# Side-chain changes in a nanobody designed against an Acinetobacter DUF2290 protein

The surface covered by this nanobody (VHH) comprised a helix bearing charged and aromatic side chains, the loop and short strand that follow it, and neighboring patches from later in the chain. It belongs to a DUF2290 domain-containing protein from Acinetobacter. All structures and effects on binding described here were computed, not measured.

Target sequence: MPLTPSDIINEIRAIDELFFKNSLIDKYNSYSLKEHPENKTEICISSCKDISFTLSSMSYKDLYDESYKRNLFNYLMLDGAIIQLNYLFNKNKIYKHRLAYLPNPNMEAFQHEPDIYIEQPMYAEIIEPSIVPVPIRFDYDETAFEEFNHPKSHLTLGQYKNCRIATSSPVSPLVFIDFVLRSFYNTAYKSYNQGIRYPKRFFEPTITEGEKSFLHMNMIR

Starting nanobody sequence: EVQLVESGGGVVQPGGSLRLSCAASGFTGSWRQLYWYRQAAGIERELIAAITRSGYTYYVDSVKGRFTISRDNSENTMYLQMNSLRAEDTGLYYCARVPLKGPFSGNLEEYTSWGQGTLVTVSS

Predicted starting complex, target first:
């Protein structure tokens, strides 16, 4: 059974509870539900403003700063990382999504607030002096599909133009947040992973047989 | 050590309003996040509202639009404004805090300070 807009909303509500209950975030913007013509449903950041500039050629620092300044995030993590969740459905079928993790480009900036970060497990992975901020994005878009060069569902690392690592399917909010927590907050993840519920419904696979012959990410059992 | 004291509970008719207060004594300004929980008879405590250090708020669906959490930075007091009260809001209301330097671990309960609760009864 494919995921519906209602399923996405339920997952976001579970993430809200997880983040507040465990005190993981500093700032929060509730999702907005927007109906468009022709039975399209969008689940977006509070104002549903254009966030397509995250695909632009501006420097990462400028992209982060603009996102922060315009409040374009569902969550601002305590380390300053921005999380953006955007889904577009045609009726009850996923049409597009954009899920972004945008770390603070100025890791040194956290040194000005040592009382928050000292001896806290959430920051163990990201305050090491050698860490380079690496933005990531999970995109789904049927309209730009080109087998191998632009998989329908893919992961982009950094701001590398044309970095598109095929993923087996679109990504739900809980799957994305679990990945973020395991990958960038692993020391703290062990403390609250029992509160994360797995989705009961799944997106259908979108990876092609040809794309499976290259290194890819598999999120479907 | 910080001590939390809730006040403002009482008996109120459906549709009425109450304002709960949570006063902290001891070292102040060290909170990362503040909470209101409620507990109805025979049920586990449930989170109903939270506020971050930056002032961002969270509410469960059952109270959203009716309850407002706030804090007074100068006096280390937290409030819960409860409007349009319903019978199902009856219960013991607790405030809680997570200290600024507390761990993020699954042992958050060990570092969360709790008050003793204030009783709210909504009856016709």
């Amino acid at each position: 059974m494919p995921l519906t807009p209602s399923d996405i909303i339920n997952e976001i509500r579970a993430i809200d509870e997880l983040f507040f209950k465990n005190s993981l975030i500093d700032k929060y913007n509730s999702y907005s539900l927007k109906e468009h013509p022709e039975n399209k449903t969008e689940i977006c950041i509070s104002s549903c403003k254009d966030i397509s500039f995250t695909l632009s050629s501006m420097s990462y620092k400028d992209l982060y700063d603009e996102s922060y300044k315009r409040n374009l995030f569902n969550y601002l993590m305590l380390d300053g990382a921005i999380i953006q969740l955007n889904y577009l459905f045609n009726k009850n079928k996923i049409y597009k999504h954009r899920l972004a993790y945008l770390p603070n480009p100025n890791m040194e900036a956290f040194q000005h607030e040592p009382d928050i970060y000292i001896e806290q497990p959430m920051y163990a992975e990201i305050i090491e002096p050698s860490i380079v901020p690496v933005p990531i994005r999970f995109d789904y878009d049927e309209t730009a599909f080109e087998e191998f060069n632009h998989p329908k569902s893919h992961l982009t690392l950094g701001q590398y133009k044309n970095c598109r690592i095929a993923t087996s399917s679109p990504v739900s909010p809980l799957v994305f947040i679990d990945f973020v927590l395991r990958s960038f907050y692993n020391t703290a993840y062990k403390s609250y992973n029992q509160g994360i519920r797995y989705p009961k419904r799944f997106f259908e696979p979108t990876i092609t047989e040809g794309e499976k012959s290259f290194l890819h990410m598999n999120m479907i059992r | 050590e910080v001590q939390l004291v809730e006040s403002g509970g009482g008996v109120v008719q459906p549709g009425g309003s109450l304002r709960l207060s949570c006063a902290a004594s001891g070292f102040t300004g060290s909170w990362r996040q503040l909470y209101w929980y409620r507990q109805a008879a025979g049920i586990e405590r449930e989170l109903i509202a939270a506020i971050t250090r930056s002032g961002y708020t969270y509410y469960v669906d059952s109270v959203k639009g009716r309850f407002t959490i706030s804090r007074d930075n100068s006096e280390n007091t937290m409030y819960l404004q409860m409007n349009s009260l319903r019978a199902e809001d009856t219960g013991l209301y607790y405030c809680a805090r997570v200290p600024l330097k507390g761990p993020f671990s699954g042992n958050l309960e060990e570092y969360t300070s709790w008050g003793q609760g204030t009783l709210v009864t909504v009856s016709s």

Residues are numbered sequentially along each chain, without an antibody numbering scheme. Each variant was made from the best design so far and compared with it.

## CDR2 along the target helix and strand

S54K, in CDR2, was computed to be strongly unfavorable. The binder's Ser54 had formed a hydrogen bond with target Asp26, whereas the lysine variant could not be placed reliably on the target. Although lysine complements an aspartate in charge, its long side chain may not have fitted where a small hydroxyl made a close contact.

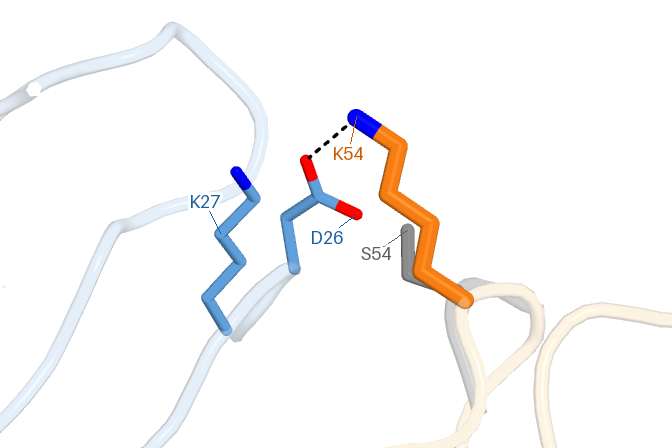
S54K near target Asp26 and Lys27, with the old side chain in gray, the new one in orange and target residues in blue. Each close-up shows one of several predicted models, with close polar atoms joined by dashes; some don't hold up in repeat predictions, and the text doesn't count them.

The nearby change T52Y was also predicted to be highly unfavorable. Binder Thr52 had rested against target Phe20 while hydrogen bonding to the backbone of Asp26, and no dependable complex emerged with tyrosine. Threonine offers a methyl group and a hydroxyl in little space, and a bulky ring probably could not serve both roles.

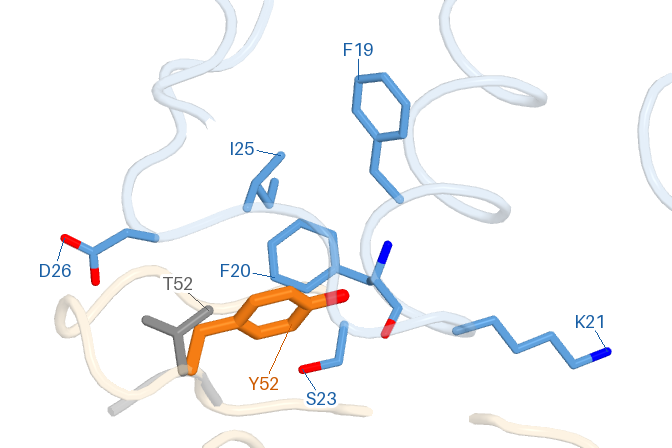
T52Y, superimposed on the earlier design's pose, with target Phe20, Ser23, Ile25 and Asp26.

For Y58F, the computed effect was strongly unfavorable. Tyr58 of CDR2 had lain across Asp16, Glu17 and Phe20 of the target helix, and removing only its hydroxyl left the binding mode uncertain. A polar ring tip may suit this acidic patch, but the packing contacts alone did not explain so large a penalty.

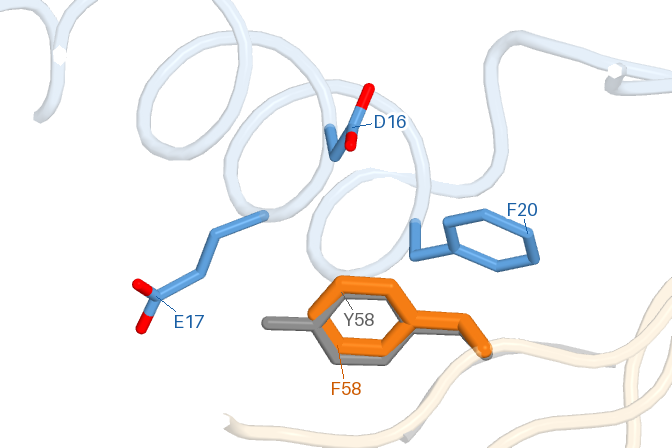
Y58F beside target Asp16, Glu17 and Phe20.

Leucine at the same position, Y58L, was likewise computed to be very unfavorable. No well-defined arrangement replaced the tyrosine's packing against the helix. Leucine has neither the flat ring nor the polar tip, which suggested that hydrophobic bulk was not enough here.

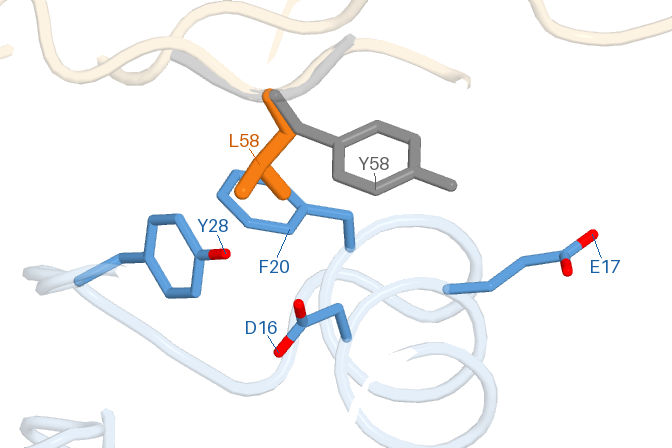
Y58L, overlaid on the earlier design's pose, with target Asp16, Glu17, Phe20 and Tyr28.

T57S was computed to be favorable and was carried forward. This CDR2 residue only grazed target Phe20 and Tyr28, whether as threonine or as serine. The change removed a methyl group and kept the hydroxyl, but the contacts gave no reason for the gain.

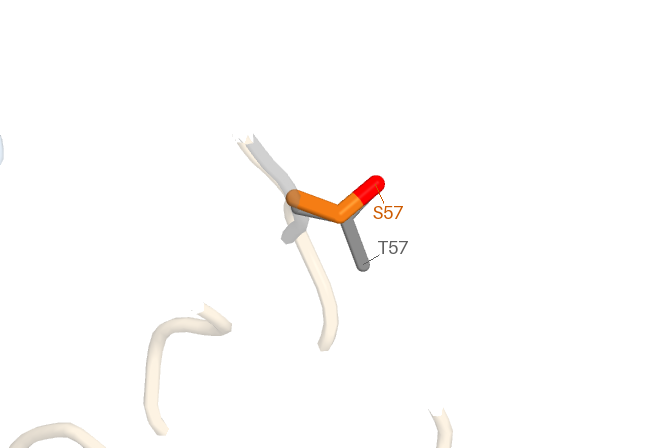
T57S, with no target residue close enough to be drawn.

On the design now carrying Ser57, Y58F/G102D was predicted to be strongly unfavorable. Binder Tyr58 had covered the helix and Gly102 of CDR3 had lightly touched target Gln120, but the variant had no reliable placement. Because Y58F had already been costly alone, the effect of the added aspartate could not be judged.

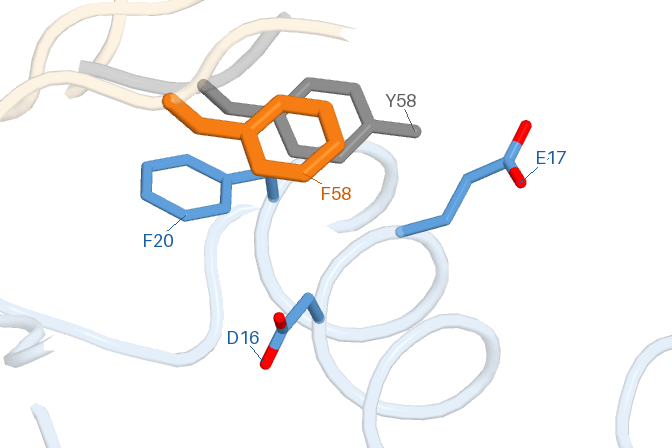
The Y58F change of Y58F/G102D, with target Asp16, Glu17 and Phe20.

A large unfavorable effect was computed for Y58R. Arginine might in principle have paired with target Asp16 or Glu17, yet no credible complex took the place of the one with tyrosine packed there. As with phenylalanine and leucine, the likely shortcoming was the absence of a ring and hydroxyl together.

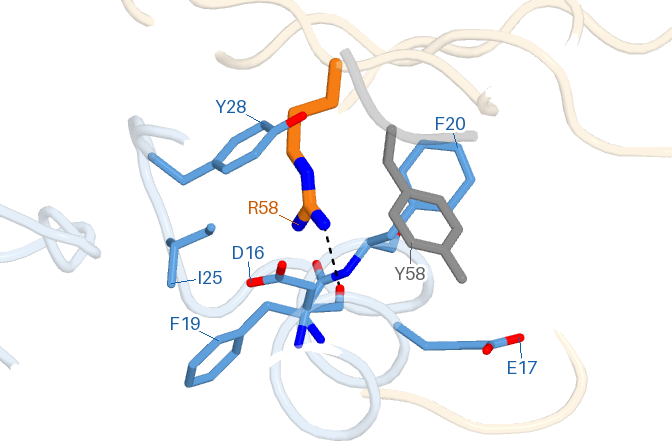
Y58R among target Asp16, Glu17, Phe20 and Tyr28.

## Contacts across the three binding loops

Q33E, in CDR1, was computed to be highly unfavorable. Binder Gln33 had hydrogen bonded to the backbone of target Phe20 and packed against Phe20 and Ser23; with glutamate, the nanobody's position became uncertain. Glutamate has nearly the same shape but is charged and lacks the amide's hydrogen bond donor, so it was probably a poor partner for a backbone carbonyl.

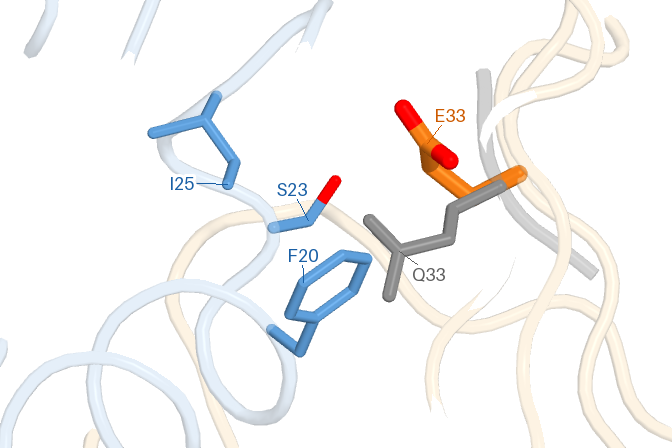
Q33E, superimposed on the earlier design's pose, with target Phe20, Ser23 and Ile25.

The pair R32S/Y58M also gave a strongly unfavorable prediction. Arg32 of CDR1 had hydrogen bonded to target Ser23 and leaned on Leu78, while binder Tyr58 lay on the helix. The variant, lacking both the arginine's reach and the tyrosine's ring, yielded no trustworthy complex. The penalty could not be divided between the two changes.

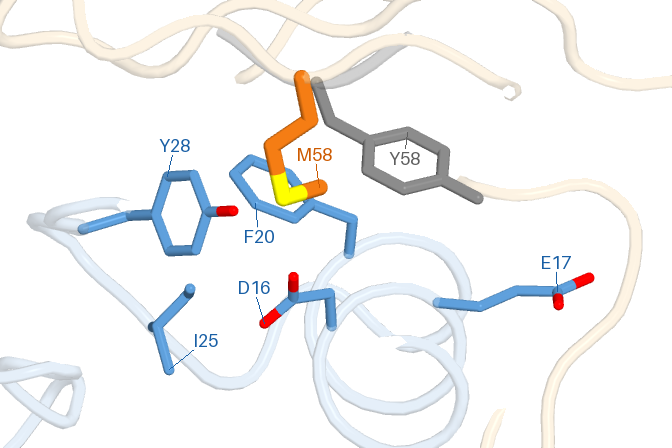
The Y58M change of R32S/Y58M, overlaid on the earlier design's pose, with target Asp16, Glu17 and Phe20.

L100R, in CDR3, was computed to be roughly neutral and was not kept. Leucine and arginine each only brushed target Gln120, consistent with a peripheral site that could accommodate a charge. Elsewhere, binder Ala50 gained packing against target Phe20, without a net benefit.

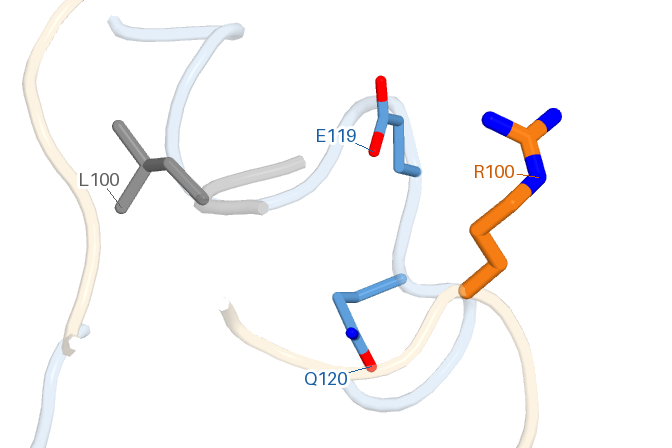
L100R near target Glu119 and Gln120, with the old binder laid onto the new pose.

## CDR2 and CDR1 around target residues 20 to 28

The computed effect of Y56S was favorable, and it joined T57S in the best design so far. Tyr56 of CDR2 had packed against Lys27 and Tyr28 of the target strand. Serine preserved both contacts and added a hydrogen bond to the Tyr28 backbone, while binder Ser54 gained one to the backbone of target Asp26. The smaller residue plausibly let the loop settle against the strand's exposed peptide groups.

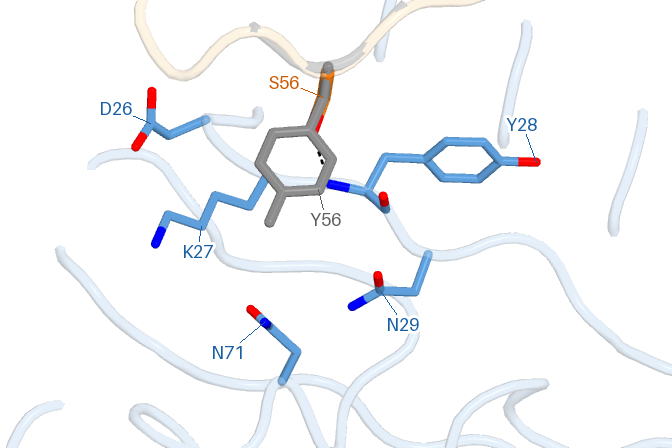
Y56S beside target Asp26, Lys27, Tyr28 and Asn29.

Shortening the same residue further, S56G, was predicted to be strongly unfavorable. Glycine lost the packing with target Lys27 and Tyr28 and the backbone hydrogen bond, leaving only a marginal contact with Phe20. The position appeared to need a side chain to engage the strand, and glycine may also have made the loop too flexible.

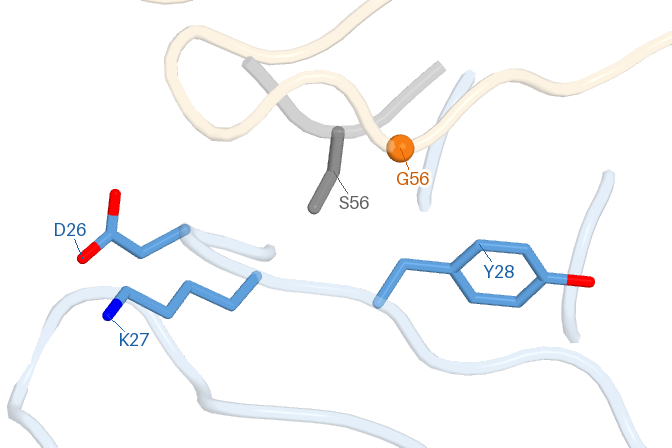
S56G with target Asp26, Lys27 and Tyr28.

R32Y was computed to be very unfavorable. Binder Arg32 had hydrogen bonded to both the backbone and side chain of target Ser23 and packed against Ser23 and Leu78, whereas tyrosine made no persistent contact. Binder Lys101 also exchanged a backbone hydrogen bond to target Gln120 for packing against Glu119. A new salt bridge from binder Arg53 to target Asp26 did not compensate, suggesting that the flexible reach and multiple donors of Arg32 mattered.

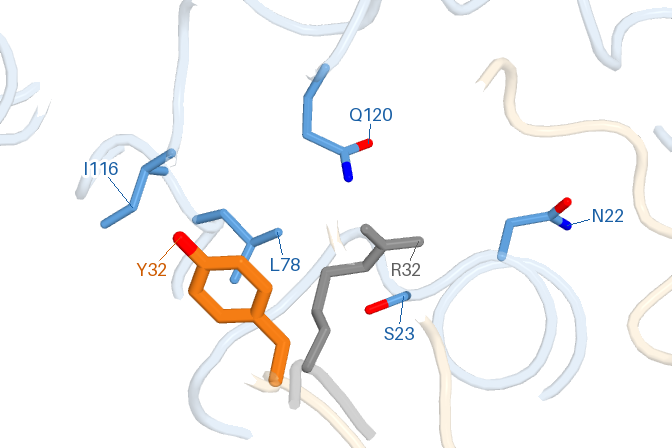
R32Y near target Asn22, Ser23, Leu78 and Gln120.

For A50L, in CDR2, the prediction was strongly unfavorable. Binder Ala50 had sat just within reach of target Phe20, and the leucine variant had no clear binding mode. Since binder Gln33, Thr52 and Tyr58 already surrounded that ring, a larger side chain probably crowded it.

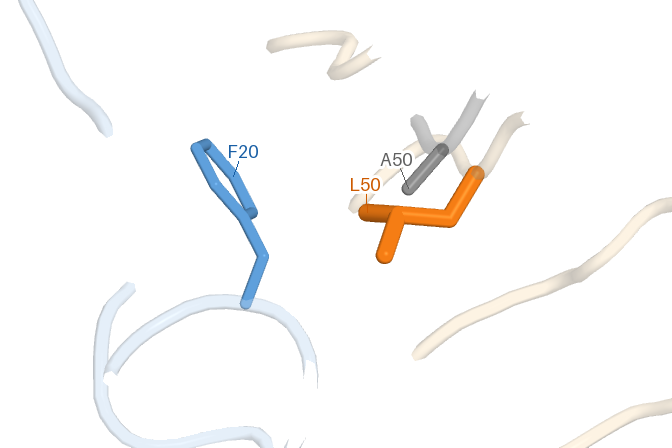
A50L next to target Phe20.

## CDR3 and the neighboring target loops

F104W was computed to be about neutral, so phenylalanine stayed. Binder Phe104 had packed among target Leu24, Leu78, Pro121 and Met122, while tryptophan instead hydrogen bonded to the backbone of Asn22 and rested on Ser23. Binder Val98 also gained packing with target Ser23, the backbone hydrogen bond to target Gln120 passed from binder Lys101 to Leu100, and binder Ser56 lost its packing with target Tyr28. These gains and losses apparently balanced.

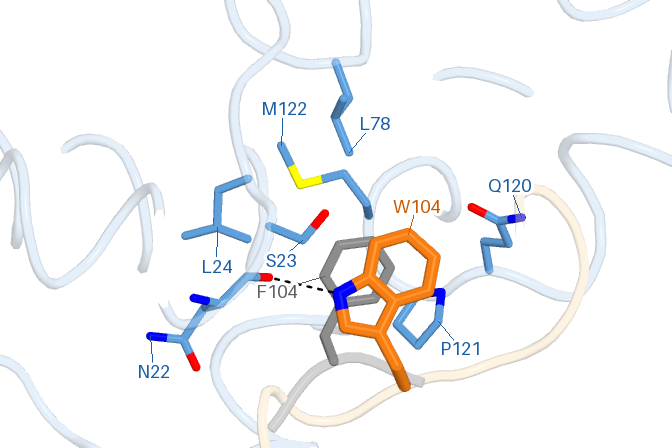
F104W among target Asn22, Ser23, Leu24, Leu78, Pro121 and Met122.

L100A/G102A was computed to be favorable, and both changes were kept. Each original residue had only skimmed target Gln120; afterward, binder Ala100 lightly touched target Met122 and binder Ala102 had no stable contact. Binder Tyr35 and Leu108 gained packing with target Lys21 and Asn22, respectively, while binder Phe104 lost its contact with target Pro121. Trimming a leucine and restricting a glycine may have reseated CDR3, but neither change could be credited alone.

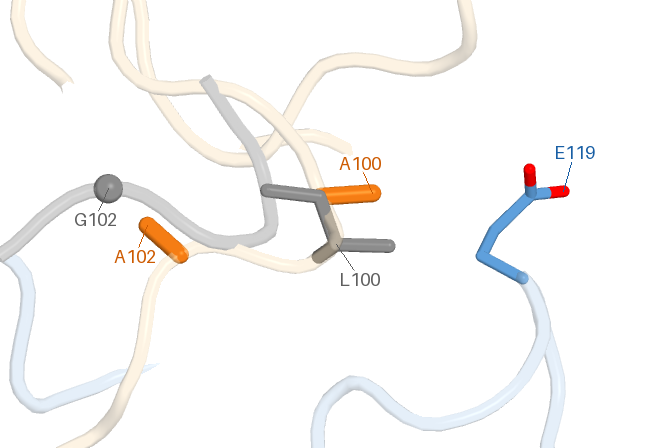
L100A/G102A with target Glu119.

## The interface as a whole

The best design overall carried Y56S/T57S/L100A/G102A. It was computed to be far more favorable than the starting nanobody, and its interface was predicted with moderate confidence.

Final nanobody sequence: EVQLVESGGGVVQPGGSLRLSCAASGFTGSWRQLYWYRQAAGIERELIAAITRSGSSYYVDSVKGRFTISRDNSENTMYLQMNSLRAEDTGLYYCARVPAKAPFSGNLEEYTSWGQGTLVTVSS

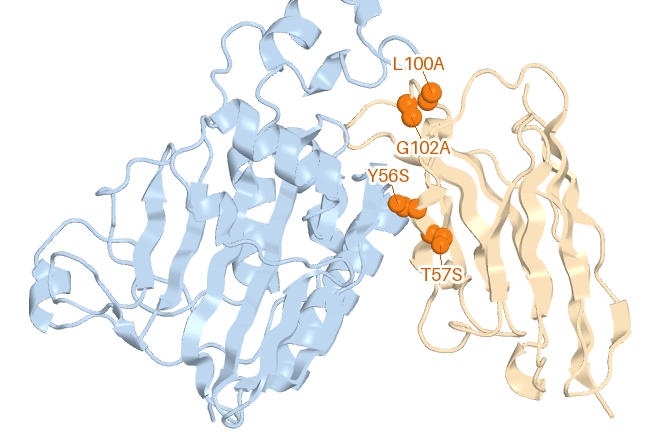
The final complex, with the target in pale blue, the binder in pale orange and the side chains changed by Y56S/T57S/L100A/G102A as orange spheres.

The predictions favored a binder that enclosed target Phe20 with an amide at position 33, a small residue at 50, a compact threonine at 52 and a tyrosine, hydroxyl included, at 58. Along the target strand they favored serines at binder positions 54 and 56, both hydrogen bonded to the backbone, with serine also preferred at 57. Binder Arg32 suited target Ser23 and Leu78, and either aromatic residue tried at 104 was acceptable. Binder Tyr35, Leu47, Asp61, Pro103 and Leu108 supplied further modelled contacts, including a salt bridge from Asp61 to target Arg13, but were never varied.

At the rim, the predictions preferred alanines at binder positions 100 and 102 as a pair. They disfavored added bulk at 50 or 52, glycine at 56, tyrosine at 32 and every replacement tried for Tyr58. The charges introduced at 33, 54 and 58 were disfavored as well, even where an opposite charge lay nearby on the target.